A tryptophan on a β-strand marks one side of this site on CutA, a divalent-cation tolerance protein from Saprospiraceae. From there the surface runs across loops to a helical patch. The binder is an antibody Fv.

Target: MKNKIILFYVPCDLKKTAQNLAKKTLHAKLAACAQIFPVQSLYLWDNKVTDTSEFVLILKTLKSKVKPLKKLLESIHPYETPAILTTVMDVNKAYYQWMMESLESE

Starting design: VH: QVQLVESGGGLVQPGRSLRLSCAASGFELSFKNMHWVRQVPGKGLEWVSGIERNEGIKVYADFVKGRFTIARDNAKNSLFLQMNSLRAEDTALYYCAKENMLLPGEFTFIGVWGQGTTVTVSS VL: AIQMTQSPSSLSASVGDRVTITCRTSQTISSTFNWYQQKPGKAPKLLIYDISNLYSGVPSRFSGSGYGTDFTLTISSLQPEDFATYFCQQQDGLSLAFGQGTKVEIK

A model of the two together, with the target as the first chain:
Amino acid sequence: MKNKIILFYVPCDLKKTAQNLAKKTLHAKLAACAQIFPVQSLYLWDNKVTDTSEFVLILKTLKSKVKPLKKLLESIHPYETPAILTTVMDVNKAYYQWMMESLESE
Amino acid sequence: QVQLVESGGGLVQPGRSLRLSCAASGFELSFKNMHWVRQVPGKGLEWVSGIERNEGIKVYADFVKGRFTIARDNAKNSLFLQMNSLRAEDTALYYCAKENMLLPGEFTFIGVWGQGTTVTVSS
Amino acid sequence: AIQMTQSPSSLSASVGDRVTITCRTSQTISSTFNWYQQKPGKAPKLLIYDISNLYSGVPSRFSGSGYGTDFTLTISSLQPEDFATYFCQQQDGLSLAFGQGTKVEIK
């Protein structure tokens, strides 16, 4: 039995956007923890390199929460096509146990 | 699917009040910029009011002059326009409108419109 | 608020014609500029966002351009389904403004 969690990586347009999404997902018990940091985003749009500021929302959750968390994020994210990236992470046992208690005690 | 349905229009005398409602489905309304836009018969589109997604800041067109109030009810997933001191020139088809934002939030437009509700102010 | 003036107010053209609609603003635009199509009895639909970008599902015969205070919507080969009224729209923060519209009629 491995202690594995799912990390979500969700770019947002504003710090306030990321904060509001974080609060909604935490209150819904779909994520146990949120972190927000500023980034510089570069990408091609209409064959031009666009350079802009964004804020990344990191959410930590369990495998069982992935589908409902994606659905919620798609319904509340201001972008028409938000990037919602996920990866599996190994985690220390004590933190995994804390997440289980936080998300599945209901 | 994303949908907006307006209601509450009707025939009303000048000086009276009317409250428009807009029920949203397929998204959480409080997380989107929302607008009221009207179309006077035989004329173009006219923006009335908007409410901002993050802090709920409300803005109004100059012709409103404190007569209209935009509001939302998150529990009902609904947008409202309280219209007071109605005038004949307020006669129009009123649309509820959802703002869309393309990545990364620099390209905004009205992507979803309701079918509208008609307000007729007859003196 | 920015004043937006479309030209012409109406036009008639034949299927296959190239149609050009202009929108002039009272000030240089530093914010979002869009084009919408509205057919009789229907709500407006987005055609072009941010001056020149085609929205998903919009035929490639539509194009937008502009700079400063002058903006243009072009239909390269008019089709029967393009009979509609076209609106330019500016957005500055939460505030919107629309042009008065251009009605396109098919001969």

Every structure and binding outcome here is computed, and none is measured. Binder residues carry HC (heavy chain) or LC (light chain), and unprefixed residues are the target's. Numbering is sequential along each chain.

At the start, CDR-H1 and CDR-H2 cover the helical patch, including Lys16 to Lys24 and Ile76. CDR-H3 lies along Tyr79 and Glu80 and joins the light chain around the tryptophan, Trp45. Each trial modifies the parent, the best design so far.

## Trial 1: HC F31L and HC N54L

HC Phe31 sits among Asn20, Leu21, Lys24 and Ile76. HC Asn54 touches Lys16 and hydrogen-bonds to Thr17 and Asn20. The predicted verdict is a severely impaired binder, and the parent stays. The variant cannot be placed reliably on the target, so its contacts are unknown, and neither substitution can be blamed alone.

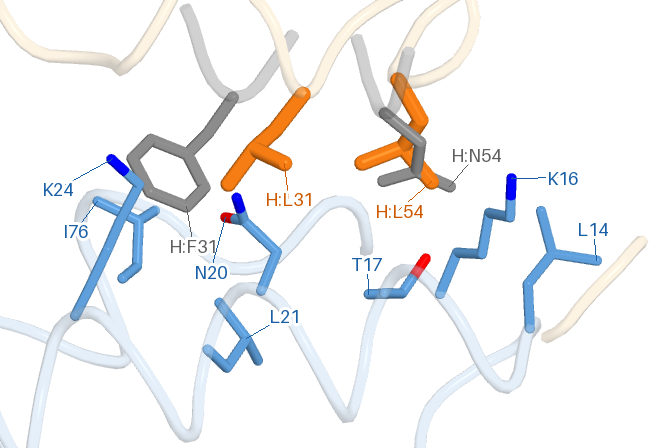
HC F31L and HC N54L near Lys16, Thr17, Asn20, Leu21, Lys24 and Ile76, with old side chains gray, new ones orange and target residues blue. Each close-up shows one of several predicted models, with close polar atoms joined by dashes; the text goes by what most predictions agree on, which may be fewer bonds.

## Trial 2: HC F31Y and HC P104I

HC Phe31 gains a hydroxyl in its helical niche, while isoleucine replaces HC Pro104, which touches Tyr43 and hydrogen-bonds through its backbone to Tyr79. The pair greatly reduces predicted affinity and is dropped. No trustworthy binding geometry emerges. The hydroxyl may fit poorly, or CDR-H3 may miss proline's rigidity.

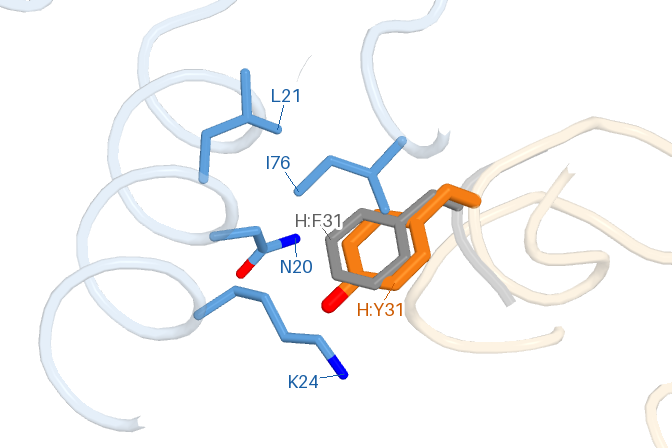
HC F31Y beside Asn20, Leu21, Lys24 and Ile76.

## Trial 3: HC L103H

HC Leu103, in CDR-H3, rests against Tyr79, Thr81 and Pro82. With histidine in place, modelled binding is about the same, and the parent stays. The ring keeps Tyr79 and Thr81 but leaves Pro82. Hydrogen bonds from HC Pro104 to Tyr79 and HC Glu106 to Thr52 also disappear, apparently at little cost.

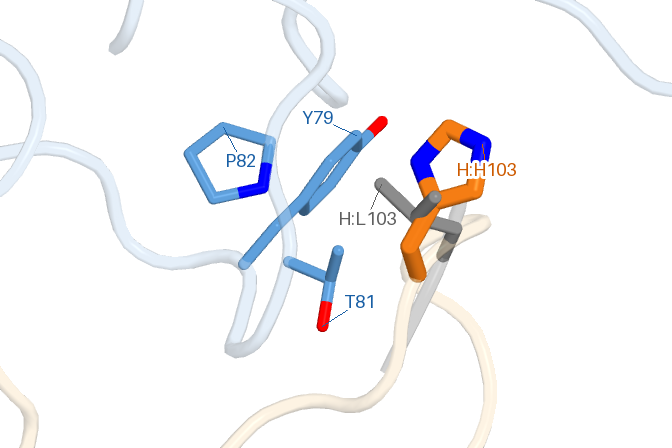
HC L103H beside Tyr79, Thr81 and Pro82.

## Trial 4: HC L103W

The same leucine, against Tyr79, Thr81 and Pro82, now becomes tryptophan. Predicted affinity comes out ahead, making this the parent. The indole contacts Tyr43, Glu54 and Tyr79 and hydrogen-bonds to Glu54, while HC Glu106 switches its hydrogen bond from Thr52 to Tyr79. The large ring probably helps by reaching strand residues that leucine and histidine miss.

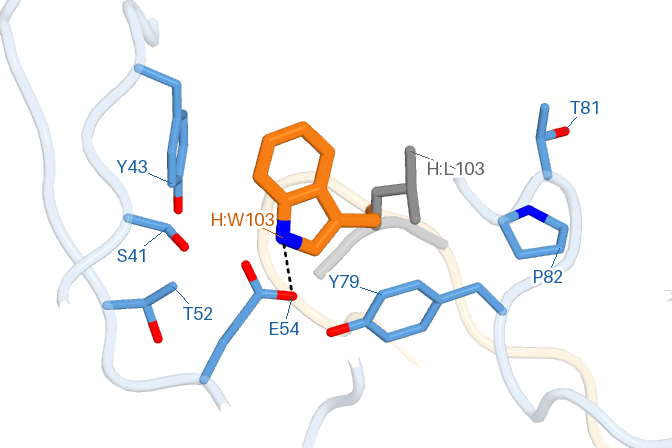
HC L103W among Tyr43, Glu54, Tyr79, Thr81 and Pro82.

## Trial 5: LC Y49L

LC Tyr49, a framework residue, leans on Trp45. The change to leucine is computed to destabilize binding and is dropped. LC Leu49 makes no lasting target contact, suggesting that the shorter side chain cannot reach the indole.

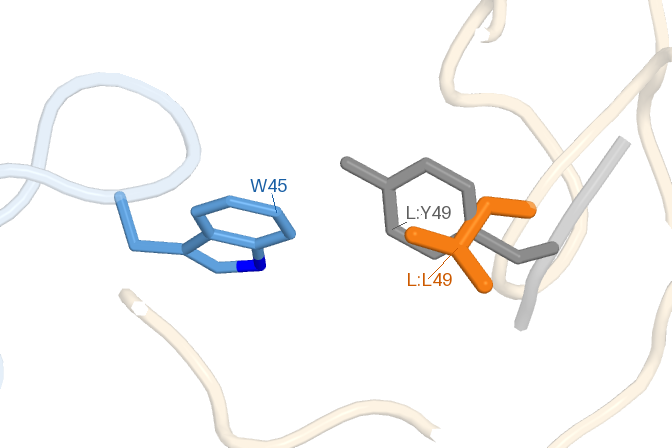
LC Y49L beside Trp45.

## Trial 6: HC G26N

HC Gly26, in CDR-H1, has no persistent contact with the target. The variant is expected to bind about as strongly as the parent, which stays. Asparagine finds no partner either, which likely explains the indifference.

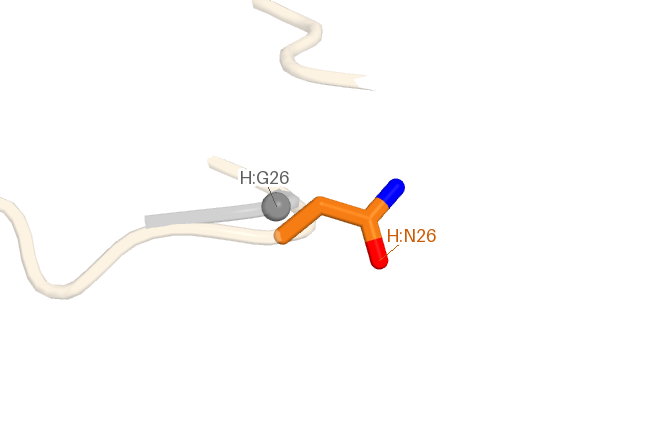
HC G26N, with no target residue near enough to draw.

## Trial 7: HC M101I and HC E106P

HC Met101 touches Asp13, Pro78 and Tyr79 and pairs its backbone with that of Glu80. HC Glu106 touches Asp13, hydrogen-bonds to Tyr79 and lies near the similarly charged Glu54. The prediction is an impaired binder, so the parent stays. Isoleucine keeps the backbone bond but loses Asp13, proline disengages, and LC Tyr49 leaves Trp45. These combined losses may outweigh any relief of charge repulsion.

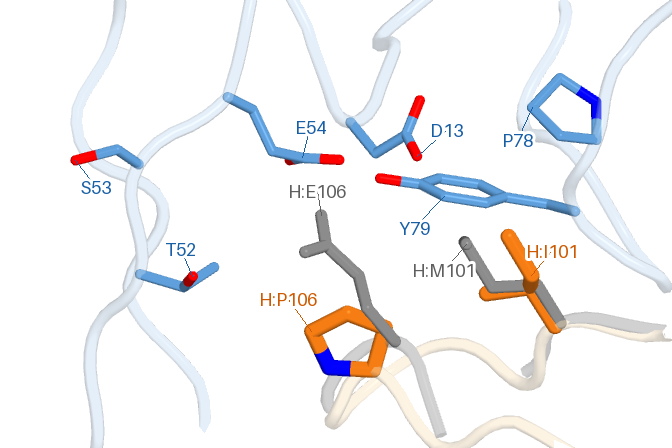
HC M101I and HC E106P near Asp13, Glu54, Pro78 and Tyr79.

## Trial 8: HC K32F and HC E106R

HC Lys32, in CDR-H1, hydrogen-bonds to the His77 backbone, and HC Glu106 sits by Asp13, Glu54 and Tyr79. Together the substitutions enhance predicted affinity, and both enter the parent. HC Phe32 lies along Ser75, Ile76, His77 and Pro78, while HC Arg106 hydrogen-bonds to the backbones of Asp13 and Ser53. HC Asn100 gains a hydrogen bond to Glu80, although LC Tyr49 loses Trp45. Broader packing, a positive charge in acidic surroundings, or both could explain the gain.

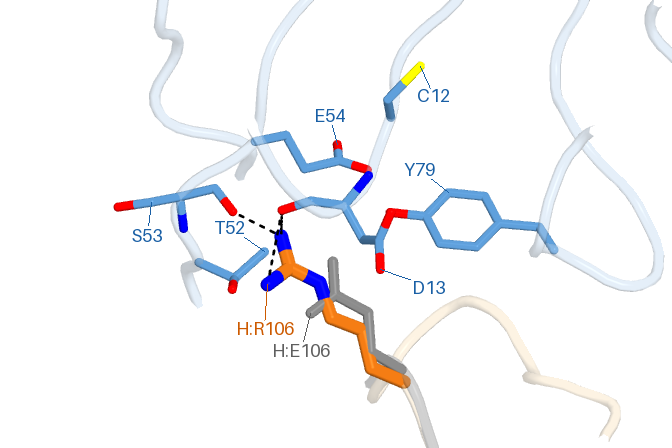
HC E106R near Asp13, Ser53, Glu54 and Tyr79.

## Trial 9: HC N54F

HC Asn54, in CDR-H2, touches Lys16 and hydrogen-bonds to Thr17 and Asn20. With phenylalanine in place, modelled binding is stronger, and the variant becomes the parent. The ring lies against those same residues. Even polar side chains offer carbon surfaces, and covering them is probably worth more than hydrogen bonds that compete with water.

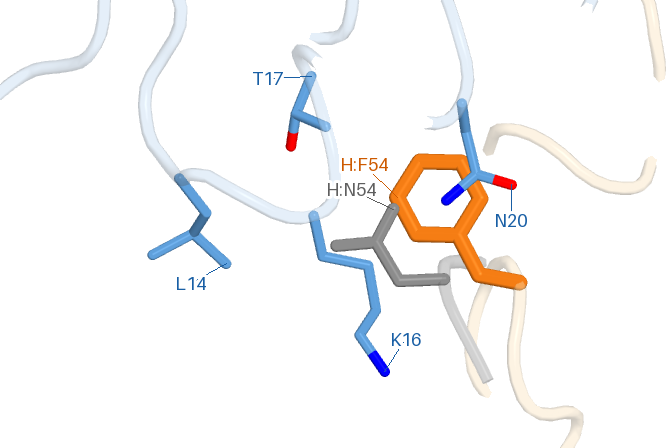
HC N54F beside Lys16, Thr17 and Asn20.

## Trial 10: HC W103L

HC Trp103, which contacts Tyr43 and Tyr79 and hydrogen-bonds to Glu54, returns to leucine. Computed affinity comes out behind, so tryptophan stays. Leucine holds only Tyr79, supporting the idea that reaching the strands matters.

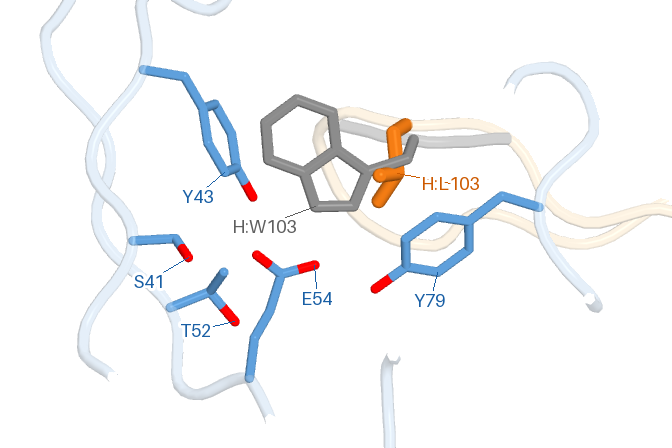
HC W103L near Tyr43, Glu54 and Tyr79.

## Trial 11: HC F54Y

HC Phe54 covers Lys16, Thr17 and Asn20. The change to tyrosine is predicted to be neutral for binding, and phenylalanine stays. The contacts are unchanged, so the ring appears to do the work, with little help from the hydroxyl.

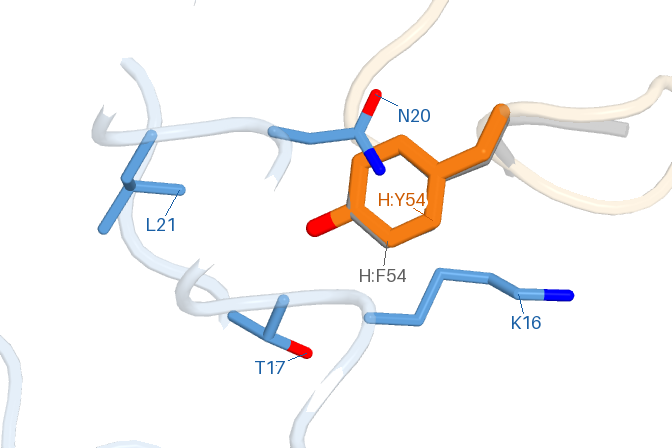
HC F54Y beside Lys16, Thr17, Asn20 and Leu21.

## Trial 12: HC P104R

HC Pro104 now rests on Tyr43 and Trp45. The arginine variant is expected to bind about as strongly as the parent and is set aside. HC Arg104 touches Tyr43 and Tyr79 and forms a salt bridge with Glu54. Among other shifts, HC Asn100 and HC Leu102 lose hold of Glu80, which may cancel the benefit.

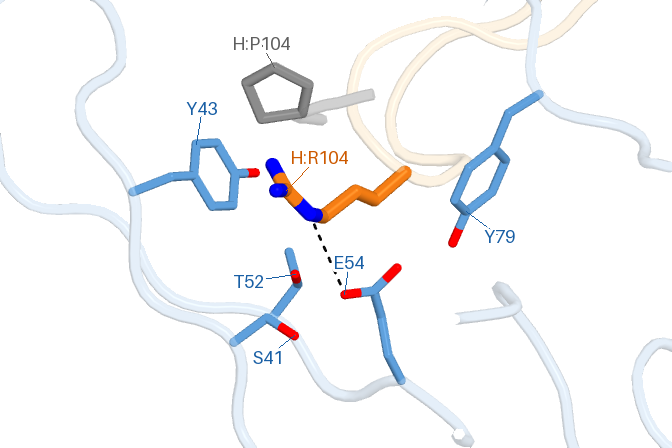
HC P104R near Tyr43, Glu54 and Tyr79, with the old binder superposed on the new pose.

## Trial 13: LC N53H

LC Asn53, in CDR-L2, touches Trp45. The predicted verdict is an equivalent binder, and the parent stays. Histidine keeps that contact and adds a hydrogen bond to Asp46, which perhaps only repays the cost of displacing water.

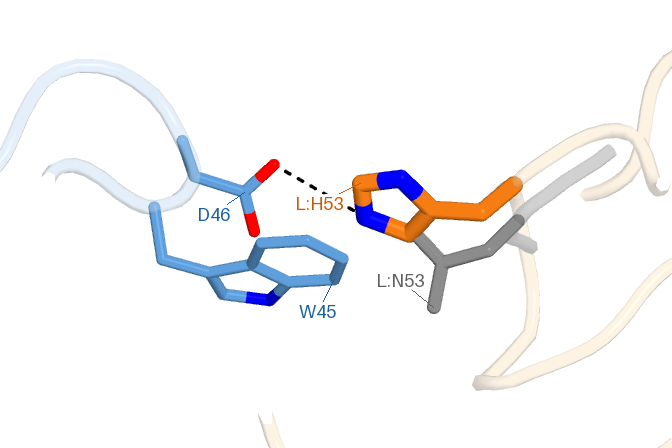
LC N53H beside Trp45 and Asp46.

## Trial 14: HC F27M

HC Phe27, in CDR-H1, only grazes Ser75. The substitution is neutral for computed affinity and is not kept. Methionine makes the same glancing contact, so this position seems peripheral.

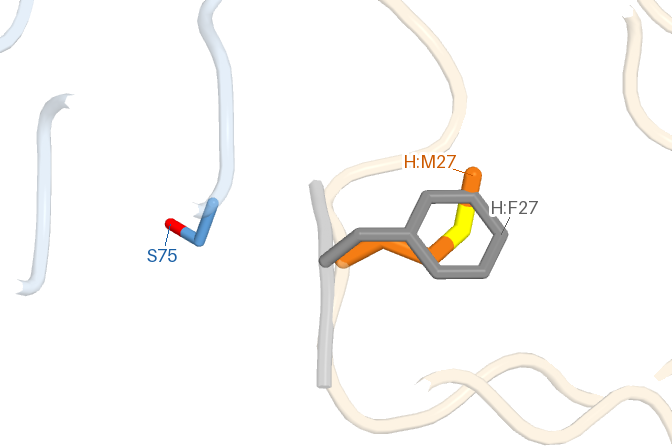
HC F27M near Ser75.

## Trial 15: LC N53W

LC Asn53, against Trp45, now becomes tryptophan. With it in place, modelled binding is about the same, and the parent stays. The indole touches both Trp45 and Asp46. As with histidine, reaching Asp46 appears to add little.

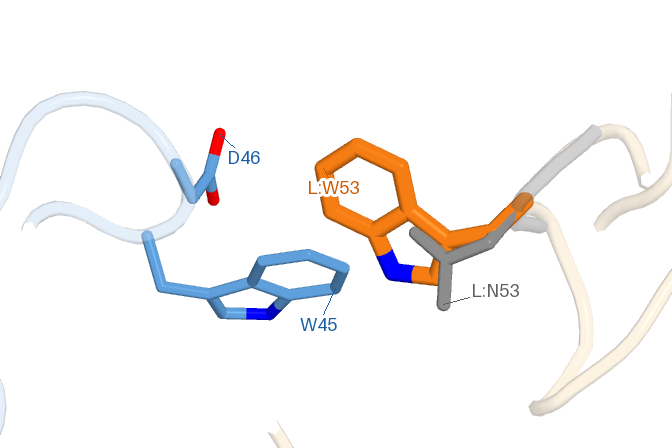
LC N53W beside Trp45 and Asp46.

## Trial 16: HC R53H, HC F54Q and HC W103F

HC Arg53 forms a salt bridge with Asp13, HC Phe54 covers Lys16, Thr17 and Asn20, and HC Trp103 spans Tyr43, Glu54 and Tyr79. Predicted affinity comes out far behind, and the parent stays. Histidine loses the salt bridge, glutamine keeps only Lys16, and phenylalanine preserves the packing but cannot hydrogen-bond to Glu54. Each loss may contribute, but their shares cannot be separated.

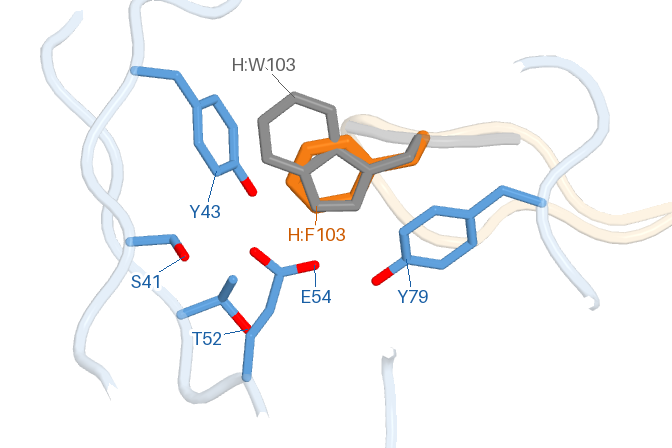
HC W103F near Tyr43, Glu54 and Tyr79.

## Trial 17: HC F31Q

HC Phe31 still nestles among Asn20, Leu21, Lys24 and Ile76. The change is computed to destabilize binding severely and is dropped. Glutamine retains only Ile76, and neighbouring HC Phe32 shifts from Ser75 to Pro78. A flexible, polar amide probably cannot fill this largely nonpolar niche. Losing phenylalanine may likewise have contributed in trials 1 and 2.

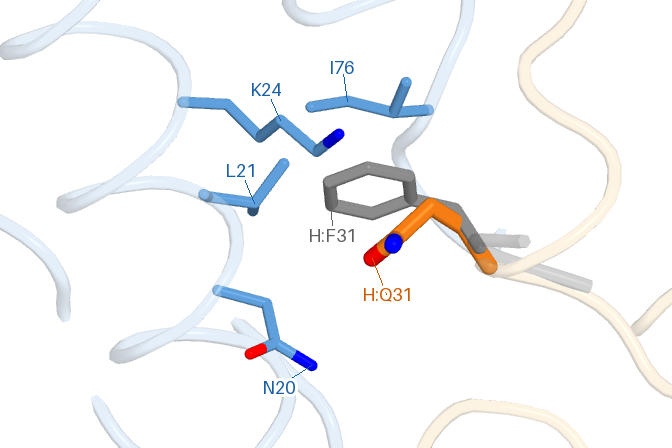
HC F31Q among Asn20, Leu21, Lys24 and Ile76.

## Trial 18: HC N100L, HC P104R and LC N53H

HC Asn100 hydrogen-bonds to Glu80, HC Pro104 rests on Tyr43 and Trp45, and LC Asn53 touches Trp45. The variant is expected to bind more strongly than the parent, and all three substitutions are kept.

HC Leu100 lies against Glu80, and LC His53 against Trp45. HC Arg104 forms a salt bridge with Glu54 and hydrogen-bonds through its backbone to Tyr79. HC Trp103 trades Glu54 and Tyr79 for Trp45, and HC Met101 gains a backbone hydrogen bond to Pro78. Since HC P104R and LC N53H are each neutral alone, the gain probably comes from the leucine or from the combination, but HC N100L is never tested by itself.

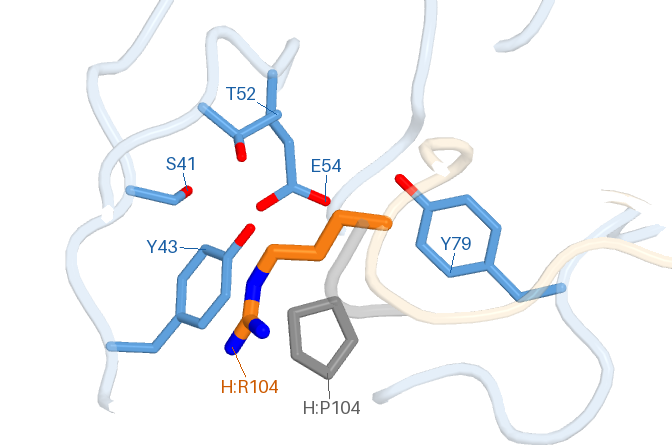
HC P104R near Tyr43, Glu54 and Tyr79, with the old binder overlaid on the new pose.

## What this target wants

The trial 18 design is the best overall, with a confidently modelled interface and far better predicted binding than the start. It carries HC K32F, HC N54F, HC N100L, HC L103W, HC P104R, HC E106R and LC N53H.

Final design: VH: QVQLVESGGGLVQPGRSLRLSCAASGFELSFFNMHWVRQVPGKGLEWVSGIERFEGIKVYADFVKGRFTIARDNAKNSLFLQMNSLRAEDTALYYCAKELMLWRGRFTFIGVWGQGTTVTVSS VL: AIQMTQSPSSLSASVGDRVTITCRTSQTISSTFNWYQQKPGKAPKLLIYDISHLYSGVPSRFSGSGYGTDFTLTISSLQPEDFATYFCQQQDGLSLAFGQGTKVEIK

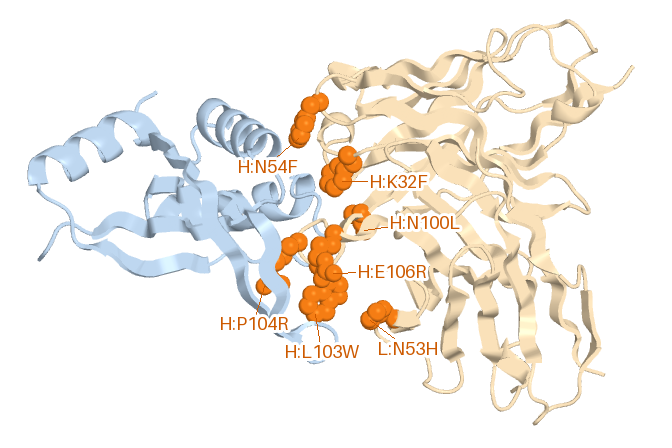
The whole final complex, with the target pale blue, the binder pale orange and side chains that differ from the start as orange spheres.

The predictions most clearly favor well-placed aromatic rings: phenylalanine at HC 31 against Leu21 and Ile76, phenylalanine or tyrosine at HC 54 across Lys16, Thr17 and Asn20, and tryptophan at HC 103, reaching Tyr43.

With less certainty, because the evidence comes from combined substitutions, they favor phenylalanine at HC 32 along Ser75 to Pro78, leucine at HC 100 against Glu80, and methionine at HC 101 with its backbone paired to the target's loop. The same caution applies to arginine at HC 53, HC 104 and HC 106, whose charge should suit the region around Asp13 and Glu54.

The predictions argue against a polar replacement for HC Phe31, and against shrinking HC Trp103 to leucine, or LC Tyr49 while it contacts Trp45. They show no benefit from the substitutions at HC 26 and HC 27, or from reaching Asp46 through LC 53. What they favor is close aromatic packing on both the helical patch and the strands, with the loops between them engaged.